Q: How does an antibody grip a site that combines greasy strands, which favor being covered, with acidic and polar side chains, which are costly to take out of water? The target is a DUF427 domain-containing protein from Dikarya, and the binder is an antibody Fv.

Target sequence: MSCATAKIGKTVLAKTDQWECVEGNVYFPRSSLQDSTGAFSLVKCDASTHCPWKGKASYYDIVIAETETVISEAAWYYEEPYKAAQNIKDYIAFYKNKVDVVVVVE

Starting Fv: VH: EVQLLQSGAELVRPGALVKLSCKASGFDVKYLIIHWVKQRPEQGLEWFGWIYAEVDLIIYDPKFQGKASITADTSSNTAYLQLSSLTSEDTAVYYCAGRILYDETERYWGQGTSVTVSS VL: DVLMTQTPLSLPVSLGDQASISCRSSQSLLDEFGDILLEWYLQKPGQSPKLLIYKASNRASGVPDRFSGSGSGTDFTLKISRVEAEDLGVYYCFQRVKLPRTFGGGTKLEIK

Computed backbone of the complex, before any changes:
Amino acid sequence: MSCATAKIGKTVLAKTDQWECVEGNVYFPRSSLQDSTGAFSLVKCDASTHCPWKGKASYYDIVIAETETVISEAAWYYEEPYKAAQNIKDYIAFYKNKVDVVVVVE
Amino acid sequence: EVQLLQSGAELVRPGALVKLSCKASGFDVKYLIIHWVKQRPEQGLEWFGWIYAEVDLIIYDPKFQGKASITADTSSNTAYLQLSSLTSEDTAVYYCAGRILYDETERYWGQGTSVTVSS
Amino acid sequence: DVLMTQTPLSLPVSLGDQASISCRSSQSLLDEFGDILLEWYLQKPGQSPKLLIYKASNRASGVPDRFSGSGSGTDFTLKISRVEAEDLGVYYCFQRVKLPRTFGGGTKLEIK
């Protein structure tokens, strides 16, 4: 039984049994985000990067509601990926130095 | 410079409803965390909620849930506090206090709105 | 709720004295990121509160260096090295580590 989880401290950002792994990064489907609880919010920021085969990445800051804490540029996604990366369209990945990303594969 | 200007004093009867305003200038209210704080006569300060309109995040002290309704209108650059089912325990000065999310060094307080509930 | 207990309730001083105000919390104010989310406010008579100290020990913008905050865990202190007339009013500690946010009961600094 396999599961992927993204957390900051006690705050669960995402949890899923179906994810994509690309270049060592875990990509979470948007349906796995736990943002409806009000414990955190994703705030789109102006940062962007470009990958030659994935396309243009957009970024989020993460706001932890309990402490009003901002983790800057902590997540990214591809809104309009190139053909080779369509499997991660709108999926969200998190920087492992800012977010605890754990995958359990059985 | 960021300023918060609150609406004028209210004299209301028990059971009534009042809506208080907190108008921002010098900054877009959408990007402020706006806290609401109650101070009863000759009493201390009591926090009861905040709003961050950028992401539609509203948090209440559970003791004020159902009593207070916190909103913001970005087109008028104004945050609002609505108080319902007023009793004498709601007689207080109500402050709005703003914070820019990425700046810990400053807080922006309104001047306070006095609400008096009189039977 | 995190209980915030201030002592003393009233602190009469002469101008030029050092003043020390204590705040004790019912639980740690250390967040998961290593910050102590304690703030100090001054409310002068007839005015709104104003931020003096954030994160236990950092002076807010425009606050004179005669104000200093210290402490860790659950015990916190605000010191004023030389009290001036404009420092009079009620001082509140405030925790921002847990919801709901809570204030201390206040310490009134007043002239003898």

A: It has to balance nonpolar packing with partners for the polar groups it buries. All the complexes here are computer models, and every binding outcome is a prediction drawn from them. H: and L: mark the binder's heavy and light chains, target residues have no prefix, and numbering is sequential along each chain. Each candidate is compared with the parent sequence, the best design so far, and only improvements carry forward.

Q: What does H:L101F do in CDR-H3?

A: Predicted affinity falls sharply. The leucine rests on V63 and V70, whereas the phenylalanine candidate cannot be placed reliably on the target. The ring may be too bulky for this patch of valines.

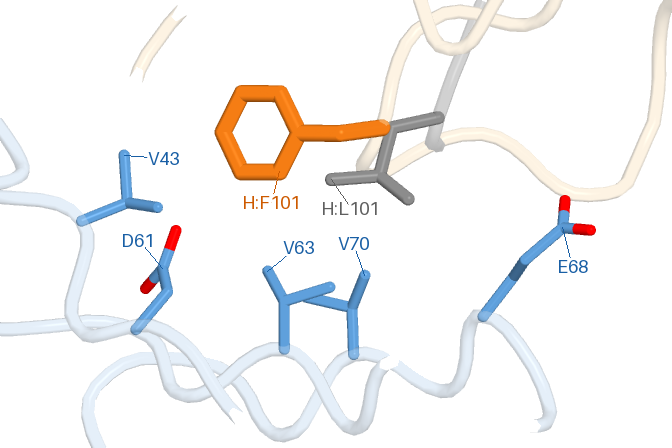
H:L101F near V43, D61, V63, E68 and V70, with the old side chain gray, the new one orange and target residues blue. These views use one predicted model apiece and draw its polar contacts as dashes; the text follows the consensus of the predictions, so the two can differ.

Q: And L:L99K, in CDR-L3?

A: It brings a large fall in predicted affinity. The leucine lies against E66, and with lysine no dependable complex emerges. A positive charge might seem suited to a glutamate, but nonpolar packing may matter more here.

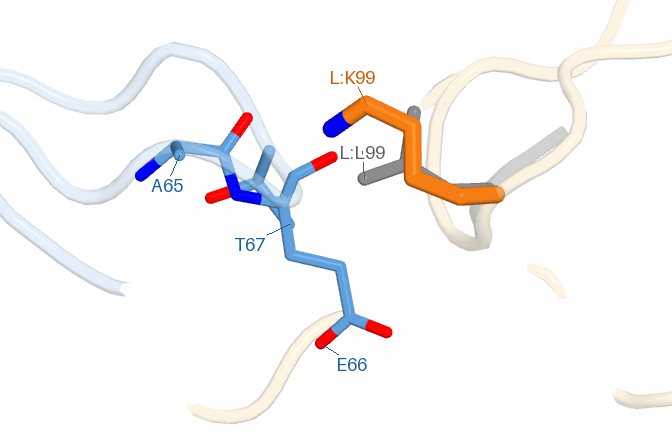
L:L99K laid onto the parent sequence's pose, beside A65, E66 and T67.

Q: What about L:V97T in the same loop?

A: Predicted affinity rises, and the mutation joins the parent sequence. Valine and threonine both only graze E66 and T67. Elsewhere, L:D31 gains contact with T67, while L:E32 comes near the like-charged E66. Swapping a methyl for a hydroxyl may adjust how the loops sit, though the direct contacts don't explain the gain.

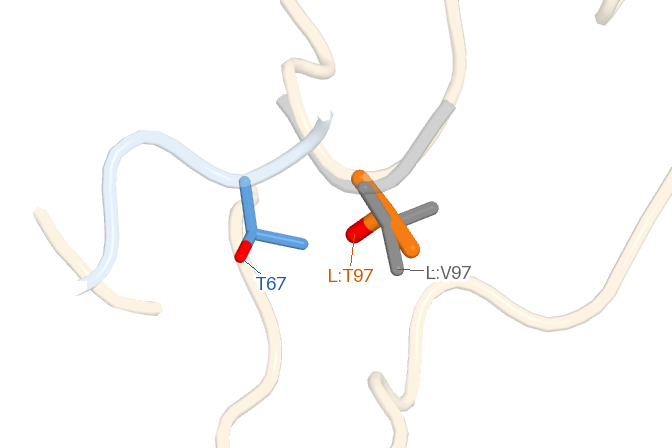
L:V97T beside T67.

Q: How does H:Y52L fare in CDR-H2?

A: This candidate raises predicted affinity and becomes the parent sequence. Tyrosine only brushes V43, while leucine settles against V63. A compact aliphatic side chain probably fits these strand valines better than a flat ring does.

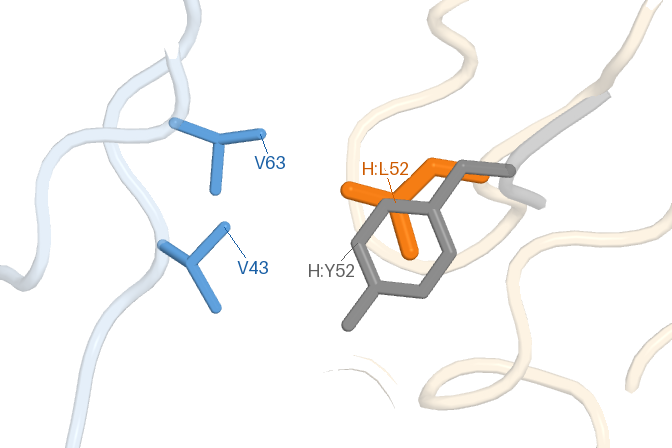
H:Y52L with V43 and V63.

Q: What happens with H:L57S, further along that loop?

A: Predicted affinity falls. Leucine covers G38, but serine hardly reaches S41, and the contacts of H:W50 with E68 and H:I59 with A65 disappear. Glycine leaves backbone exposed, and serine is probably too small to cover it.

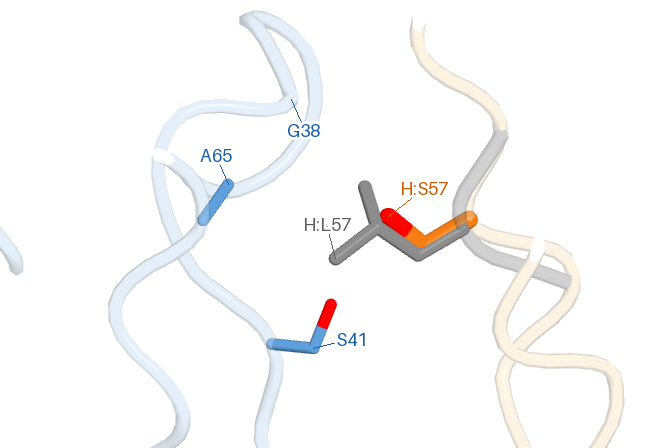
H:L57S near G38, S41 and A65.

Q: Suppose CDR-L1 takes L:E32V?

A: That lowers predicted affinity. The glutamate lies against G9 and hydrogen-bonds to the K10 backbone, although it is near E66. Valine removes that repulsion but loses the bond and only skims I8 and G9. L:F33 gains I71 but loses I64, L:D31 leaves T67, and a salt bridge from L:R96 to E68 breaks. The glutamate's contacts seem to outweigh its charge penalty.

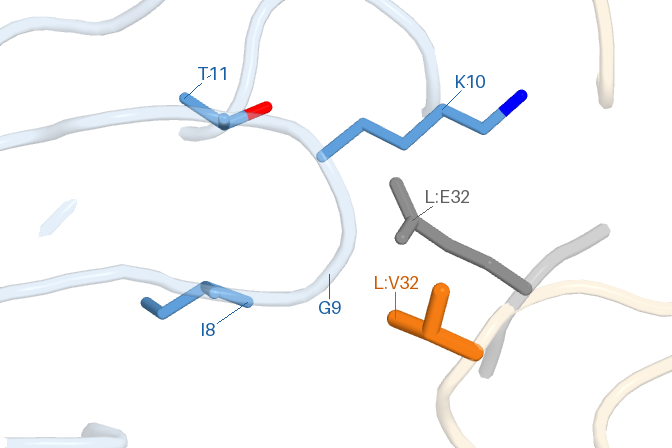
L:E32V alongside I8, G9, K10 and T11.

Q: What comes of H:L101V?

A: Predicted affinity drops steeply. Valine makes only glancing contact with V63 and V70, where leucine packs, and the bridge from L:R96 to E68 is lost. A side chain one carbon smaller may change how the wider interface seats.

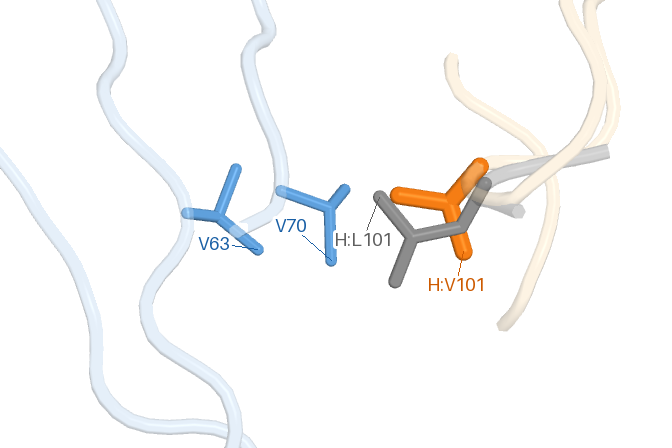
H:L101V facing V63 and V70.

Q: And H:Y31R, in CDR-H1?

A: Predicted affinity is about the same, so tyrosine stays. It has only a faint contact with V43, and arginine finds no lasting partner, which suggests a peripheral position. H:L52 also loses its contact with V63, without an evident cost.

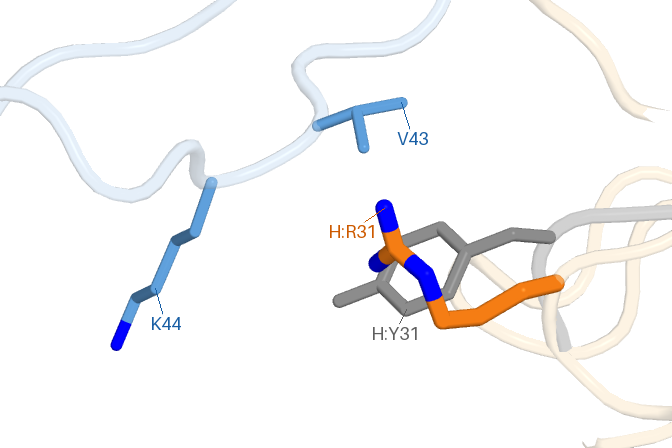
H:Y31R near V43 and K44.

Q: What does H:V55T do in CDR-H2?

A: Predicted affinity rises, so the parent sequence takes this mutation. Threonine keeps valine's packing against S41 and V43 and adds a hydrogen bond to S41, while H:L101 now reaches V43. The likely benefit is a polar partner for the serine with almost no change of shape.

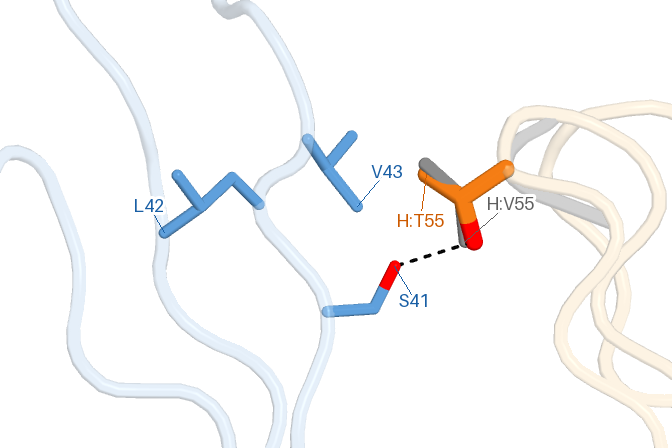
H:V55T beside S41, L42 and V43.

Q: How about L:R96K in CDR-L3?

A: There is little change in predicted affinity, and arginine is retained. Lysine preserves the salt bridge with E68 but lacks arginine's hydrogen bond to the T67 backbone. The positive charge may therefore be the more useful feature.

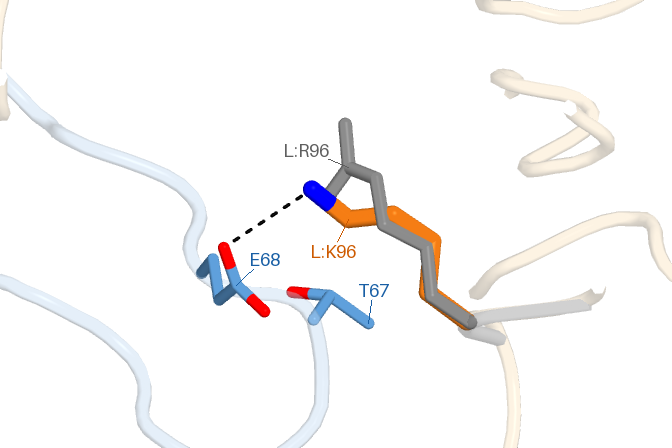
L:R96K with T67 and E68.

Q: What is the result of H:L57D?

A: A large fall in predicted affinity. In this parent sequence, leucine covers both G38 and S41. Aspartate trades that packing for a hydrogen bond to S41, while H:T55 loses its own bond to that serine and H:W50 comes away from E68. L:R101 gains a bond to the A65 backbone, but this apparently cannot repay the lost packing and the cost of partly burying a charge.

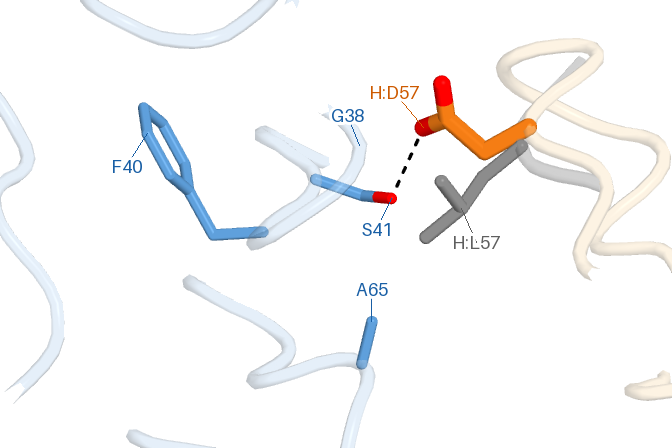
H:L57D among G38, F40, S41 and A65.

Q: How does H:L101I compare?

A: Predicted affinity holds roughly steady, and leucine remains. Isoleucine touches V43, V63 and V70 only lightly, where leucine packs against all three. Looser contact alone therefore doesn't explain valine's result. Volume may matter, since isoleucine matches leucine, whereas valine is smaller and phenylalanine larger.

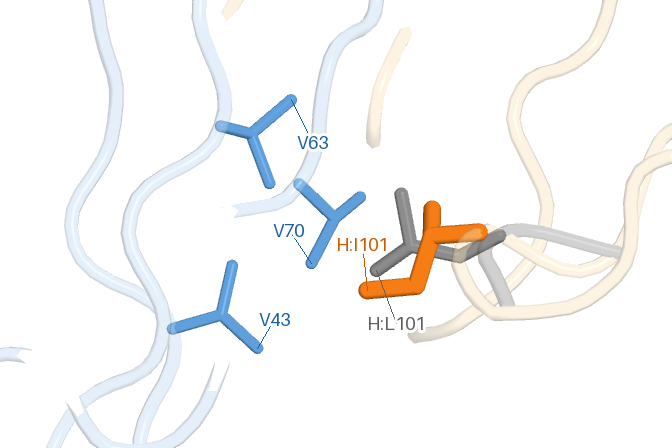
H:L101I facing V43, V63 and V70.

Q: And the same exchange in CDR-H2, H:L57I?

A: Here predicted affinity falls. Isoleucine keeps G38 but contacts A65 in place of S41, and H:T55 loses its packing against V43. Together with serine and aspartate, this suggests that the position depends on leucine's shape as well as its nonpolar character.

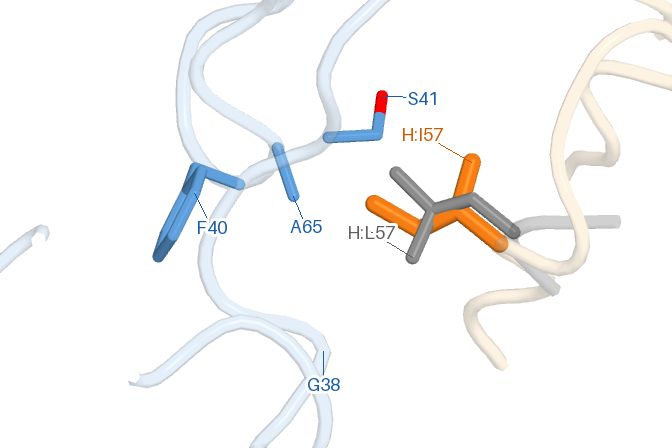
H:L57I among G38, F40, S41 and A65.

Q: What follows from L:D31Y in CDR-L1?

A: Predicted affinity falls a long way. Both side chains lie against T67, but with tyrosine, L:F33 loses I64 and T69. H:L57 gains A65 and L:E32 moves clear of E66, apparently without compensating. The added ring may push the nearby phenylalanine out of place.

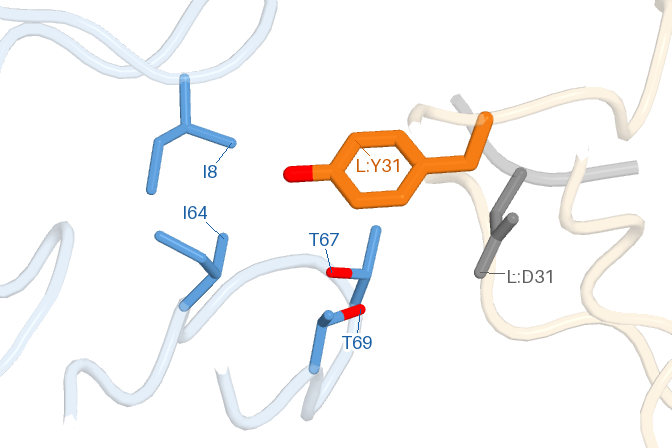
L:D31Y near I8, I64, T67 and T69.

Q: What about H:I59V in CDR-H2?

A: It leaves predicted affinity essentially unchanged and isn't carried forward. Isoleucine rests on A65, which the shorter valine scarcely reaches, so that contact seems to contribute little.

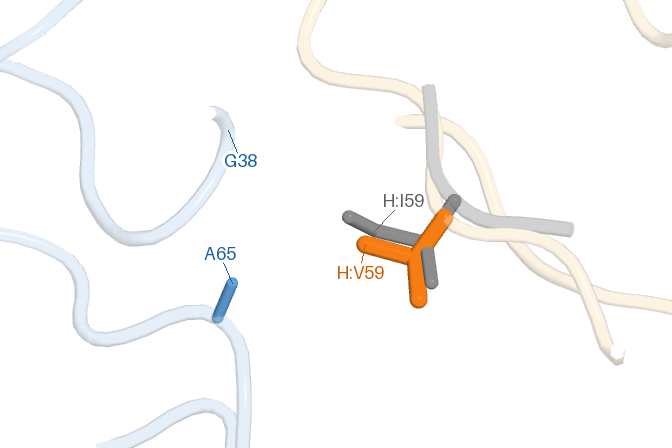
H:I59V with G38 and A65.

Q: And L:F33L in CDR-L1?

A: Predicted affinity goes down. Phenylalanine spans I8, I64 and T69, while leucine merely brushes I8 and T69. L:D31 also loses T67, and L:E32 shifts against K10 and away from E66. The broad ring probably bridges these strand residues in a way leucine cannot.

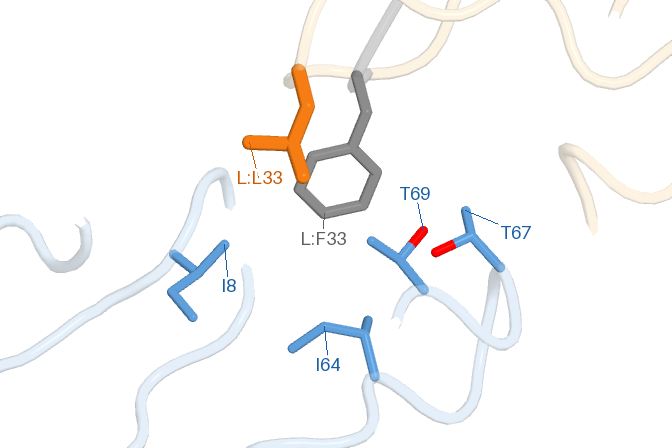
L:F33L near I8, I64, T67 and T69.

Q: Which design comes out best overall?

A: The one carrying L:V97T + H:Y52L + H:V55T. Its predicted affinity is far above that of the starting Fv, and its interface is modeled with confidence.

Final Fv: VH: EVQLLQSGAELVRPGALVKLSCKASGFDVKYLIIHWVKQRPEQGLEWFGWILAETDLIIYDPKFQGKASITADTSSNTAYLQLSSLTSEDTAVYYCAGRILYDETERYWGQGTSVTVSS VL: DVLMTQTPLSLPVSLGDQASISCRSSQSLLDEFGDILLEWYLQKPGQSPKLLIYKASNRASGVPDRFSGSGSGTDFTLKISRVEAEDLGVYYCFQRTKLPRTFGGGTKLEIK

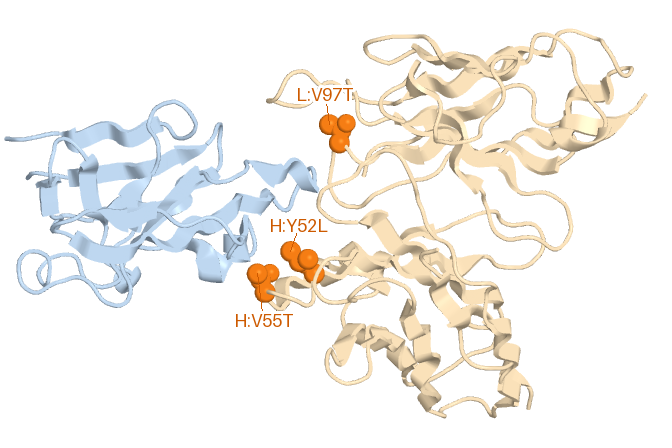
The whole final complex, with the target pale blue, the binder pale orange and the side chains changed by L:V97T + H:Y52L + H:V55T as orange spheres.

Q: So what does this target want from a binder?

A: On the valine patch of V43, V63 and V70, the predictions favor medium-sized aliphatic side chains: leucine at H:52, and leucine or isoleucine at H:101. Beside it, they favor threonine at H:55 to bond with S41 and leucine at H:57 to cover G38. In the light chain they prefer aspartate at L:31, a backbone-bonding glutamate at L:32, phenylalanine's ring at L:33, threonine at L:97 and leucine at L:99.

The polar center of the modeled interface is E68, which forms salt bridges with H:R99, L:R96 and L:R101 and a hydrogen bond with H:H35. Of these, only L:R96 is varied, and lysine serves about as well, so the importance of the others is inferred from their contacts.

H:31 and H:59 each tolerate the one mutation tried. The predictions argue against enlarging or shrinking H:101, making H:57 polar or changing its branching, placing lysine at L:99, adding bulk at L:31, and giving up either the hydrogen bond at L:32 or the ring at L:33.